The target is the RNA-binding protein BPUM_0095 from Bacillus pumilus: MSYDKVSQAQSIIIGTKQTVKALKRDSVKEIVVAKDADPALTASVTKLAQEKGVDILVVDSMKKLGKACGIEVGAAAVAIML

The starting antibody Fv, numbered sequentially along each chain, is: VH: QVQLQESGPGLVKPSETLSLTCTVSGFSISDYTLHWVRQAPGKGLEWLGVIWPIGTPKYNTPFTSRLTISVDTSKNQFSLKLSSVTAADTAVYYCARSFYRALDHWGQGTLVTVSS VL: EIVLTQSPDFQSVTPKEKVTITCRASQSVKNLLHWYQQKPDQSPKLLIKHASTLESGIPSRFSGSGSGTDFTLTINSLEAEDAATYYCQQSYRAIQTFGQGTKLEIK

Here is the predicted structure of the unmutated complex.
């Protein structure tokens, strides 16, 4: 279920900086963060999501999250768009 | 498969602390955003607050001084404490899970009566 | 705080009628407005999410429309089992709110 939200999503944004931009524009329904990511990389994303009332899904692996996005590298954070 | 269940004392004395636990199954609380909602007898739904697995909770404005929501990931549980209760806090208390910012699964609710 | 005002508060209805319930928000909530059904002595149940998306397992006679500040829940051809209280809810901001509810009874 967790990774399927990403792989089945109609529109996603990949990466911490791009996720922050999407959150600032009020265009996100959920963010997905990987447990094994460096907390320093994800802290600003999760803080902003909470301020905005956006749901947070935590998954266990950057590698699996990257695969769910269709990329060959890991992903620390992904935004599922409105 | 997804289930949420509230538990705790059904009777609480005025001025004491109301304490409830929500136990979940079919998902990990570390993966979802979780909410408490209450409903006084014969009244509408009142949103109390939200907690993220890796963040601080957010409370509805009237409750910021009395309400604590916390999570215990090792037990797959999250909890509510409401201090200094009065008869006005008599309600059915629900826990619920968010999915894409809507509350898609709710517990069955537990009645808490505040009475001497 | 975003206030949600439902109309009507109460409606007595006949089976097979079309029923319309409205929800007005005090400021725009975009499409982050959801509808719940609550039968007596039961938990609320999600019917419609994001203004118009029907939740899985909900009968197709339920539909939702609107965006911004004005939203409508429609029940086409009411069934006796639809007697319940209906709530709208916004999740556009961290502090969330419900409408006051609309109670439907069968005549």
């Amino acid at each position: 279920m967790s990774y399927d939200k990403v792989s089945q999503a109609q529109s996603i944004i990949i990466g911490t900086k791009q996720t922050v931009k999407a959150l600032k524009r009020d265009s996100v329904k959920e963010i997905v963060v990987a447990k094994d990511a460096d907390p320093a990389l994800t802290a600003s994303v999760t803080k902003l999501a909470q301020e905005k009332g956006v749901d947070i899904l935590v998954v266990d692996s950057m590698k699996k999250l990257g695969k769910a996005c269709g990329i060959e590298v890991g992903a620390a954070a992904v935004a599922i768009m409105l | 498969q997804v289930q949420l269940q509230e538990s705790g004392p059904g009777l609480v004395k005025p001025s004491e602390t109301l304490s409830l636990t929500c136990t979940v199954s079919g998902f990990s609380i570390s993966d979802y955003t979780l909410h408490w909602v209450r409903q006084a007898p014969g009244k509408g739904l009142e949103w109390l607050g939200v907690i993220w697995p890796i963040g601080t909770p957010k409370y509805n404005t009237p409750f910021t001084s009395r309400l604590t929501i916390s999570v215990d990931t090792s037990k797959n549980q999250f909890s509510l404490k409401l201090s200094s209760v009065t008869a006005a806090d008599t309600a059915v208390y629900y826990c619920a899970r968010s999915f894409y910012r809507a509350l898609d699964h709710w517990g069955q609710g537990t009645l808490v009566t505040v009475s001497s | 705080e975003i206030v949600l005002t439902q109309s009507p508060d109460f409606q007595s209805v006949t089976p097979k009628e079309k029923v319309t319930i409205t929800c007005r928000a005090s400021q725009s909530v975009k499409n982050l407005l959801h509808w719940y059904q609550q039968k007596p002595d039961q938990s609320p149940k999600l019917l419609i999410k994001h203004a118009s998306t029907l939740e899985s397992g909900i009968p197709s006679r339920f539909s939702g429309s609107g965006s911004g500040t004005d939203f409508t829940l429609t029940i086409n051809s009411l069934e006796a089992e639809d007697a319940a209280t209906y709530y709208c809810q916004q999740s556009y901001r961290a502090i969330q709110t419900f409408g006051q509810g609309t109670k439907l009874e069968i005549k």

All structures and binding outcomes here are computed predictions, not measurements.

What happens with VH I54→L + VH R101→Y + VL R93→Y? VH I54 rests on target T46, VH R101 hydrogen-bonds to target V28 and D55, and VL R93 forms a salt bridge with target D26. The combination is predicted to be strongly deleterious, so the start remains the running best. No reliable pose emerges. Lost polar contacts may contribute, but no single edit can be blamed.

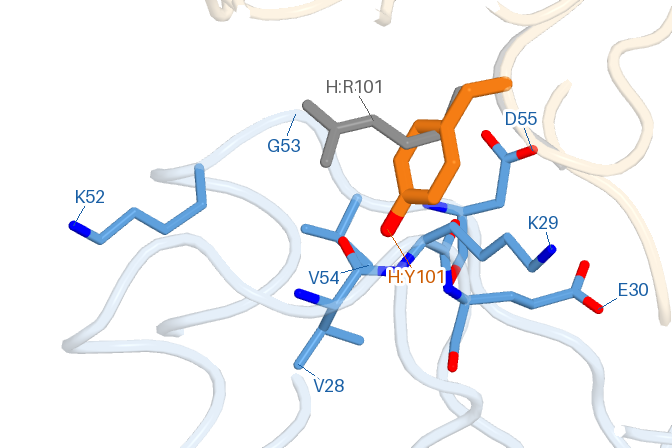
VH R101→Y is overlaid on the earlier pose, with the old side chain gray, the new one orange and target residues, including V28, K29 and D55, blue. In every panel, a dashed line is a polar contact in that particular model; the text counts only contacts that most of the models share.

How does VH S30→Y fare, where the serine only grazes target V58? This edit is predicted to be strongly deleterious and is dropped. The complex cannot be modelled with confidence; perhaps a ring is too bulky here.

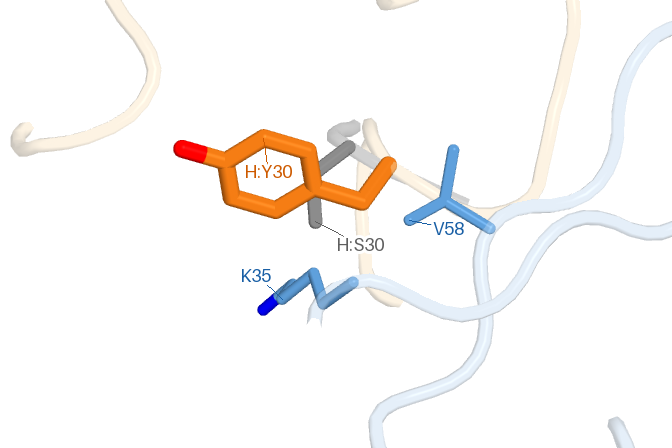
VH S30→Y is overlaid on the earlier pose near target K35 and V58.

What about VH D31→S, replacing an aspartate that lies against target L57? The edit is predicted to be beneficial and gives a new running best. Serine hydrogen-bonds to the backbone of target V58 through both its own backbone and its hydroxyl, while VH I54 gains contacts with target Q50 and V58. A small, uncharged residue probably suits this hydrophobic strand better than a carboxylate.

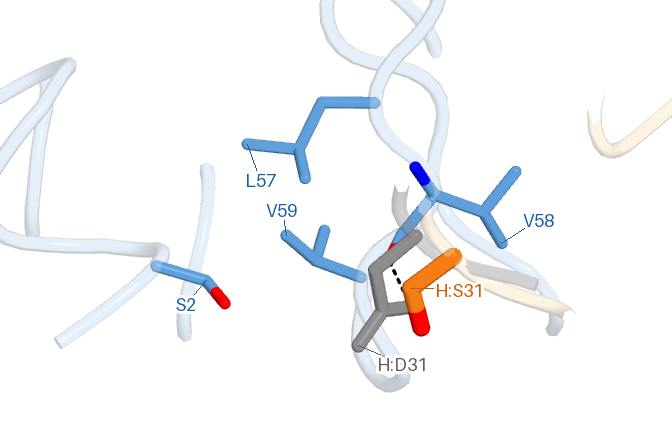
VH D31→S is shown beside target L57 and V58.

What follows from VH Y32→V + VH W52→H? The tyrosine touches target L57, while the tryptophan covers target Q50, G53, D55 and I56 and hydrogen-bonds to the V54 backbone. Predicted to be deleterious, the pair is set aside. Valine hardly reaches the target, and histidine keeps only target Q50 and I56, suggesting that the smaller side chains cover too little surface.

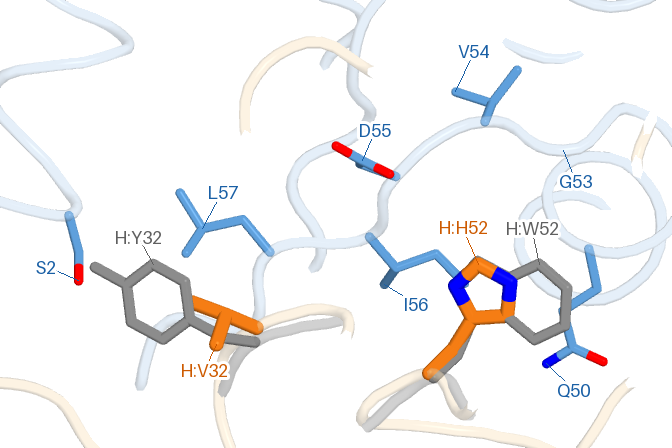
VH Y32→V + VH W52→H appear with target Q50, V54, I56 and L57.

How does VH P53→A + VH Y100→F + VL N31→L compare? The proline meets target I56 and V58, the tyrosine lies across target K5, K29, E30 and I80, and the asparagine brushes target L82. The set is predicted to be neutral and is not kept. Alanine retains target V58, phenylalanine loses only target K5, and leucine makes no lasting contact. The tyrosine hydroxyl seems dispensable.

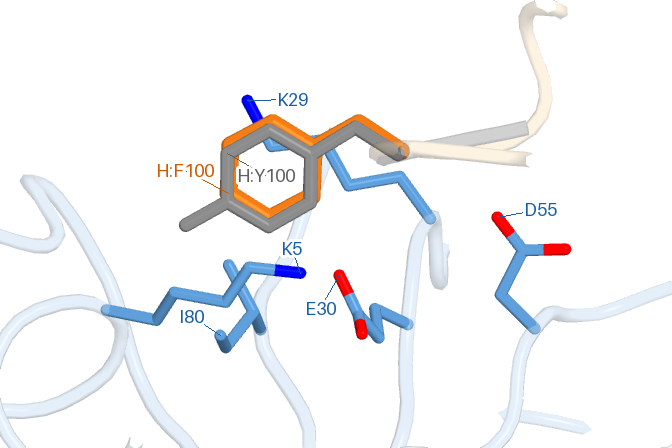
VH Y100→F sits among target K5, K29, E30 and I80.

What does VH P53→W + VH R101→V + VL A94→R do? The proline contacts target I56 and V58, the arginine bonds to the target backbone at V28 and K52, and the alanine skims target Q50 to G53. Together the edits are predicted to be strongly deleterious, and the running best stands. Without a dependable pose, crowding by the enlarged side chains is only a guess.

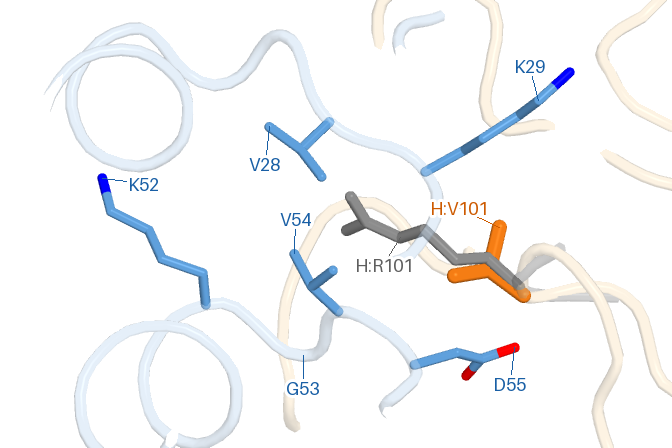
VH R101→V is overlaid on the earlier pose near target V28, K52 and D55.

What comes of VH S30→E + VL I95→Q, given that the serine lightly touches target V58 and the isoleucine has no steady target contact? The pair is predicted to be beneficial, and both edits carry forward. Glutamate forms a salt bridge with target K35, while glutamine stays unengaged. The charge pairing is the likelier cause, although it is not tested alone and VH S31 loses its backbone-to-backbone bond with target V58.

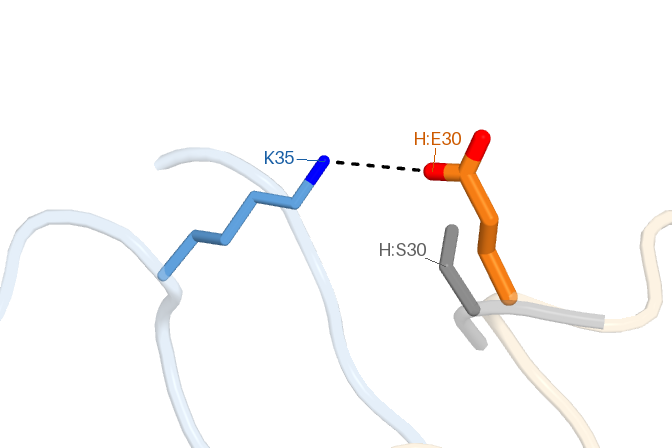
VH S30→E is shown with target K35.

And VH T33→M + VH I54→V + VL A94→S? The threonine touches target D55 and bonds to the I56 backbone, the isoleucine rests on target T46, I56 and V58, and the alanine makes only glancing contact. This set is predicted to be strongly deleterious and is discarded. Its pose is uncertain, but methionine lacks threonine's hydrogen-bonding hydroxyl, which may contribute.

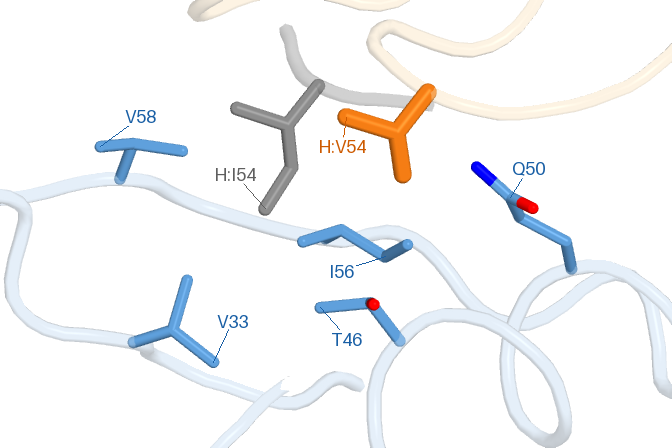
VH I54→V appears with target T46, I56 and V58.

What if VH Y100→S removes the ring lying across target K5, K29, E30 and I80? The edit is predicted to be beneficial and joins the running best. Serine keeps contact with target K29 and D55 and adds hydrogen bonds to target E30, while VH S31 regains its backbone bond to target V58. Polar bonding plausibly serves this charged patch better than aromatic bulk.

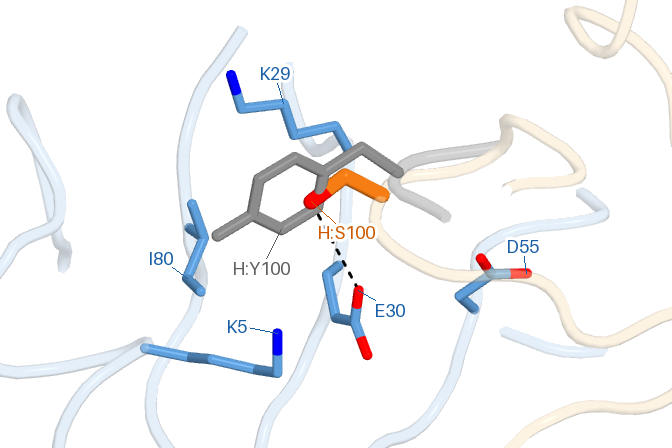
VH Y100→S sits among target K29, E30, D55 and I80.

How does VH I54→Y + VH R101→F turn out? The isoleucine contacts target T46, Q50 and V58, and the arginine bonds to the target backbone at V28 and K52. The pair is predicted to be strongly deleterious and is rejected. Both rings touch the target, but the bonds to target Q50, V28 and K52 disappear, as does that from VH T33 to target I56. The rings may push neighbouring residues out of place.

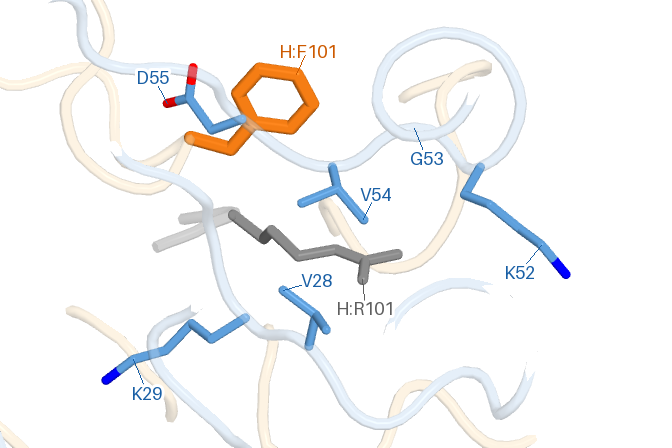
VH R101→F is shown near target V28, K52, V54 and D55.

What is the effect of VH A102→V + VL N31→K + VL Y92→F? The alanine brushes target D55, the asparagine target L82, and the tyrosine target D26 and K52. The set is predicted to be beneficial, making this design the running best. Phenylalanine now settles against target D26, valine's contact remains faint, and lysine has no stable target partner. The new packing may help, though the contacts do not clearly explain the gain.

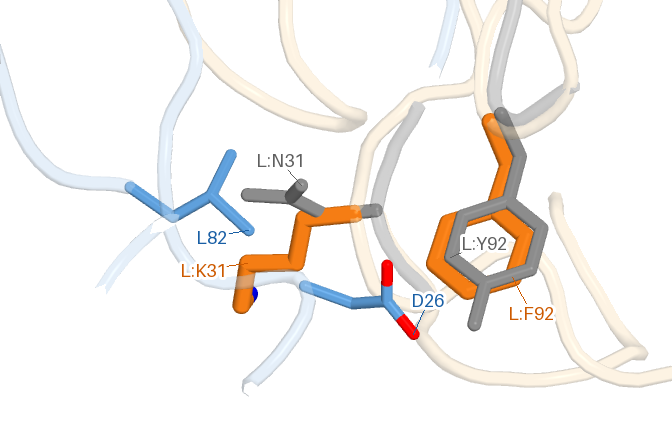
VL N31→K + VL Y92→F appear with target D26 and L82.

What does VH S100→Y do in this background, where serine touches target K29 and its backbone bonds to target E30 and D55? The reversal is predicted to be deleterious, so serine stays. Tyrosine adds packing against target E30 and I80 but loses the backbone bond to E30, again suggesting that hydrogen bonding counts for more here than coverage.

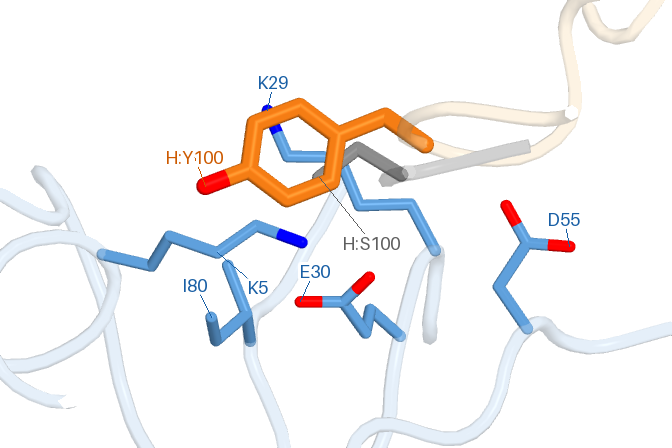
VH S100→Y is shown beside target K29, E30 and I80.

How about VH F99→W, enlarging a ring that rests on target K5, E30 and I80? It is predicted to be strongly deleterious, and phenylalanine is retained. Tryptophan keeps those contacts and adds target L57, but VH W52 loses its packing against target G53 and D55. The larger ring probably disturbs the fit elsewhere.

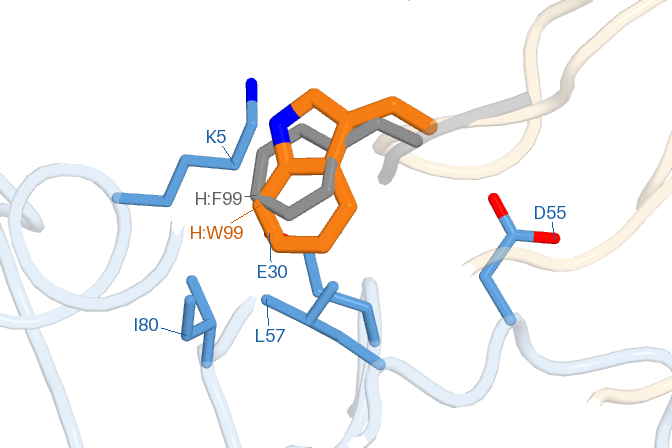
VH F99→W sits among target K5, E30, L57 and I80.

Where does VH S100→Q + VH R101→G land? Both old residues contact target K29 and D55, and the arginine also reaches target V28, K52 and V54. The pair is predicted to be neutral, leaving the running best unchanged. Glutamine keeps the backbone bonds to target E30 and D55 and reaches I80; glycine keeps only its backbone bond to D55. Glutamine's packing and a salt bridge from VL R93 to target D26 may offset the lost side chain.

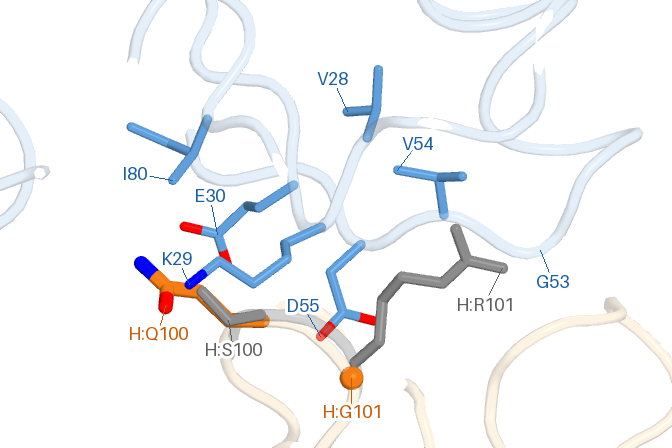
VH S100→Q + VH R101→G appear with target K29, E30, D55 and I80.

What happens with VH W52→S, where the indole spans target Q50, G53, D55 and I56 and bonds to the V54 backbone? The edit is predicted to be strongly deleterious and is not adopted. Serine offers only a hydrogen bond to target Q50. As with histidine, the smaller residue apparently cannot replace the indole's broad face and backbone bond.

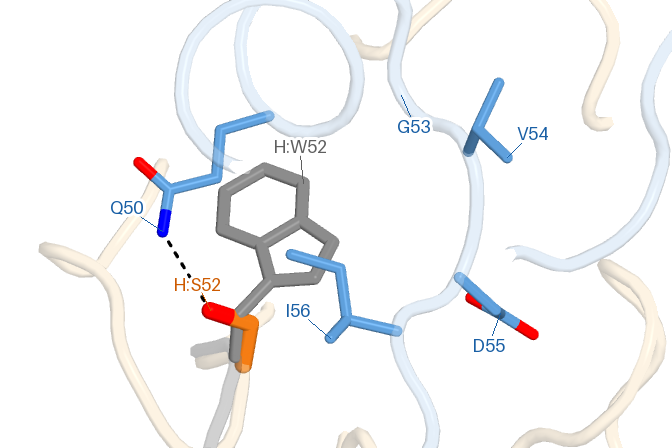
VH W52→S is shown with target Q50 and G53 to I56.

What results from VH S31→G + VH I54→D + VH S100→Y? VH S31 bonds to target V58, VH I54 lies on target T46 and V58, and VH S100 bonds to target E30 and D55. The combination is predicted to be strongly deleterious and is dropped. No trustworthy pose is found. Plausible causes include the lost hydroxyl at VH 31, a charge beside target V58, and the tyrosine already disfavored alone.

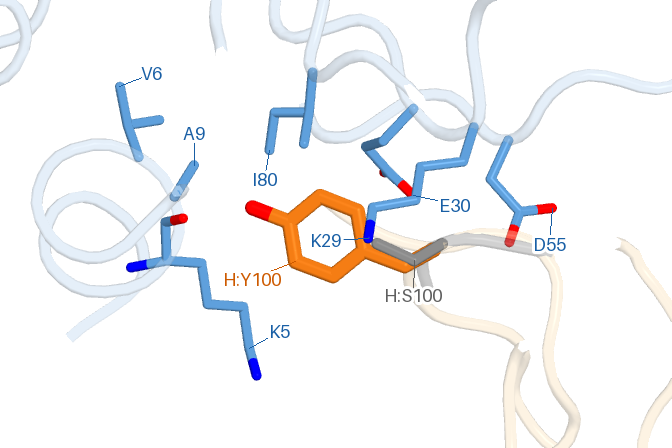
VH S100→Y is overlaid on the earlier pose near target K5, K29, E30 and I80.

The best design overall carries VH S30→E + VH D31→S + VH Y100→S + VH A102→V + VL N31→K + VL Y92→F + VL I95→Q. Its interface is confidently modelled, and the edits together are predicted to be strongly beneficial relative to the start: VH: QVQLQESGPGLVKPSETLSLTCTVSGFSIESYTLHWVRQAPGKGLEWLGVIWPIGTPKYNTPFTSRLTISVDTSKNQFSLKLSSVTAADTAVYYCARSFSRVLDHWGQGTLVTVSS VL: EIVLTQSPDFQSVTPKEKVTITCRASQSVKKLLHWYQQKPDQSPKLLIKHASTLESGIPSRFSGSGSGTDFTLTINSLEAEDAATYYCQQSFRAQQTFGQGTKLEIK

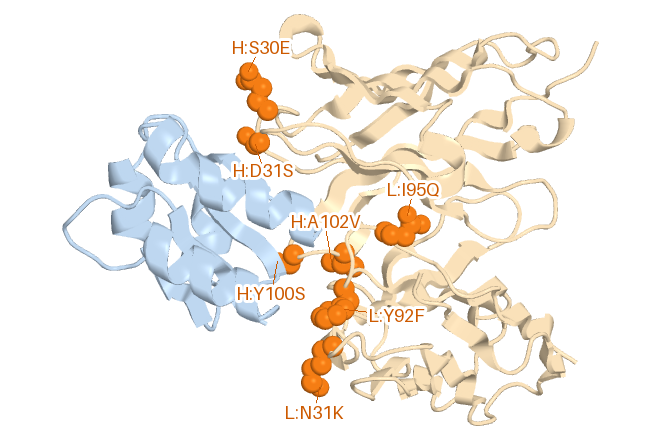
The final complex shows the target in pale blue and the binder in pale orange, with side chains that differ from the start as orange spheres.

The predictions favor a binder that follows the target from V54 to V58 with hydrogen bonds and close packing: serine at VH 31, tryptophan at VH 52 and, on evidence from combined edits only, threonine at VH 33 and isoleucine at VH 54. Around target E30 and D55, they favor backbone hydrogen bonds from VH 99 to 101, with phenylalanine at VH 99 and a polar, nonaromatic residue at VH 100. Arginine fits VH 101, although glycine is tolerated alongside VH Q100. Glutamate at VH 30, facing target K35, and phenylalanine at VL 92, against target D26, both belong to favored combinations.

The predictions argue against tyrosine at VH 30 or 100, a larger ring at VH 99 and smaller residues at VH 52. Less certainly, they also disfavor aromatic or hydrophobic replacements at VH 101.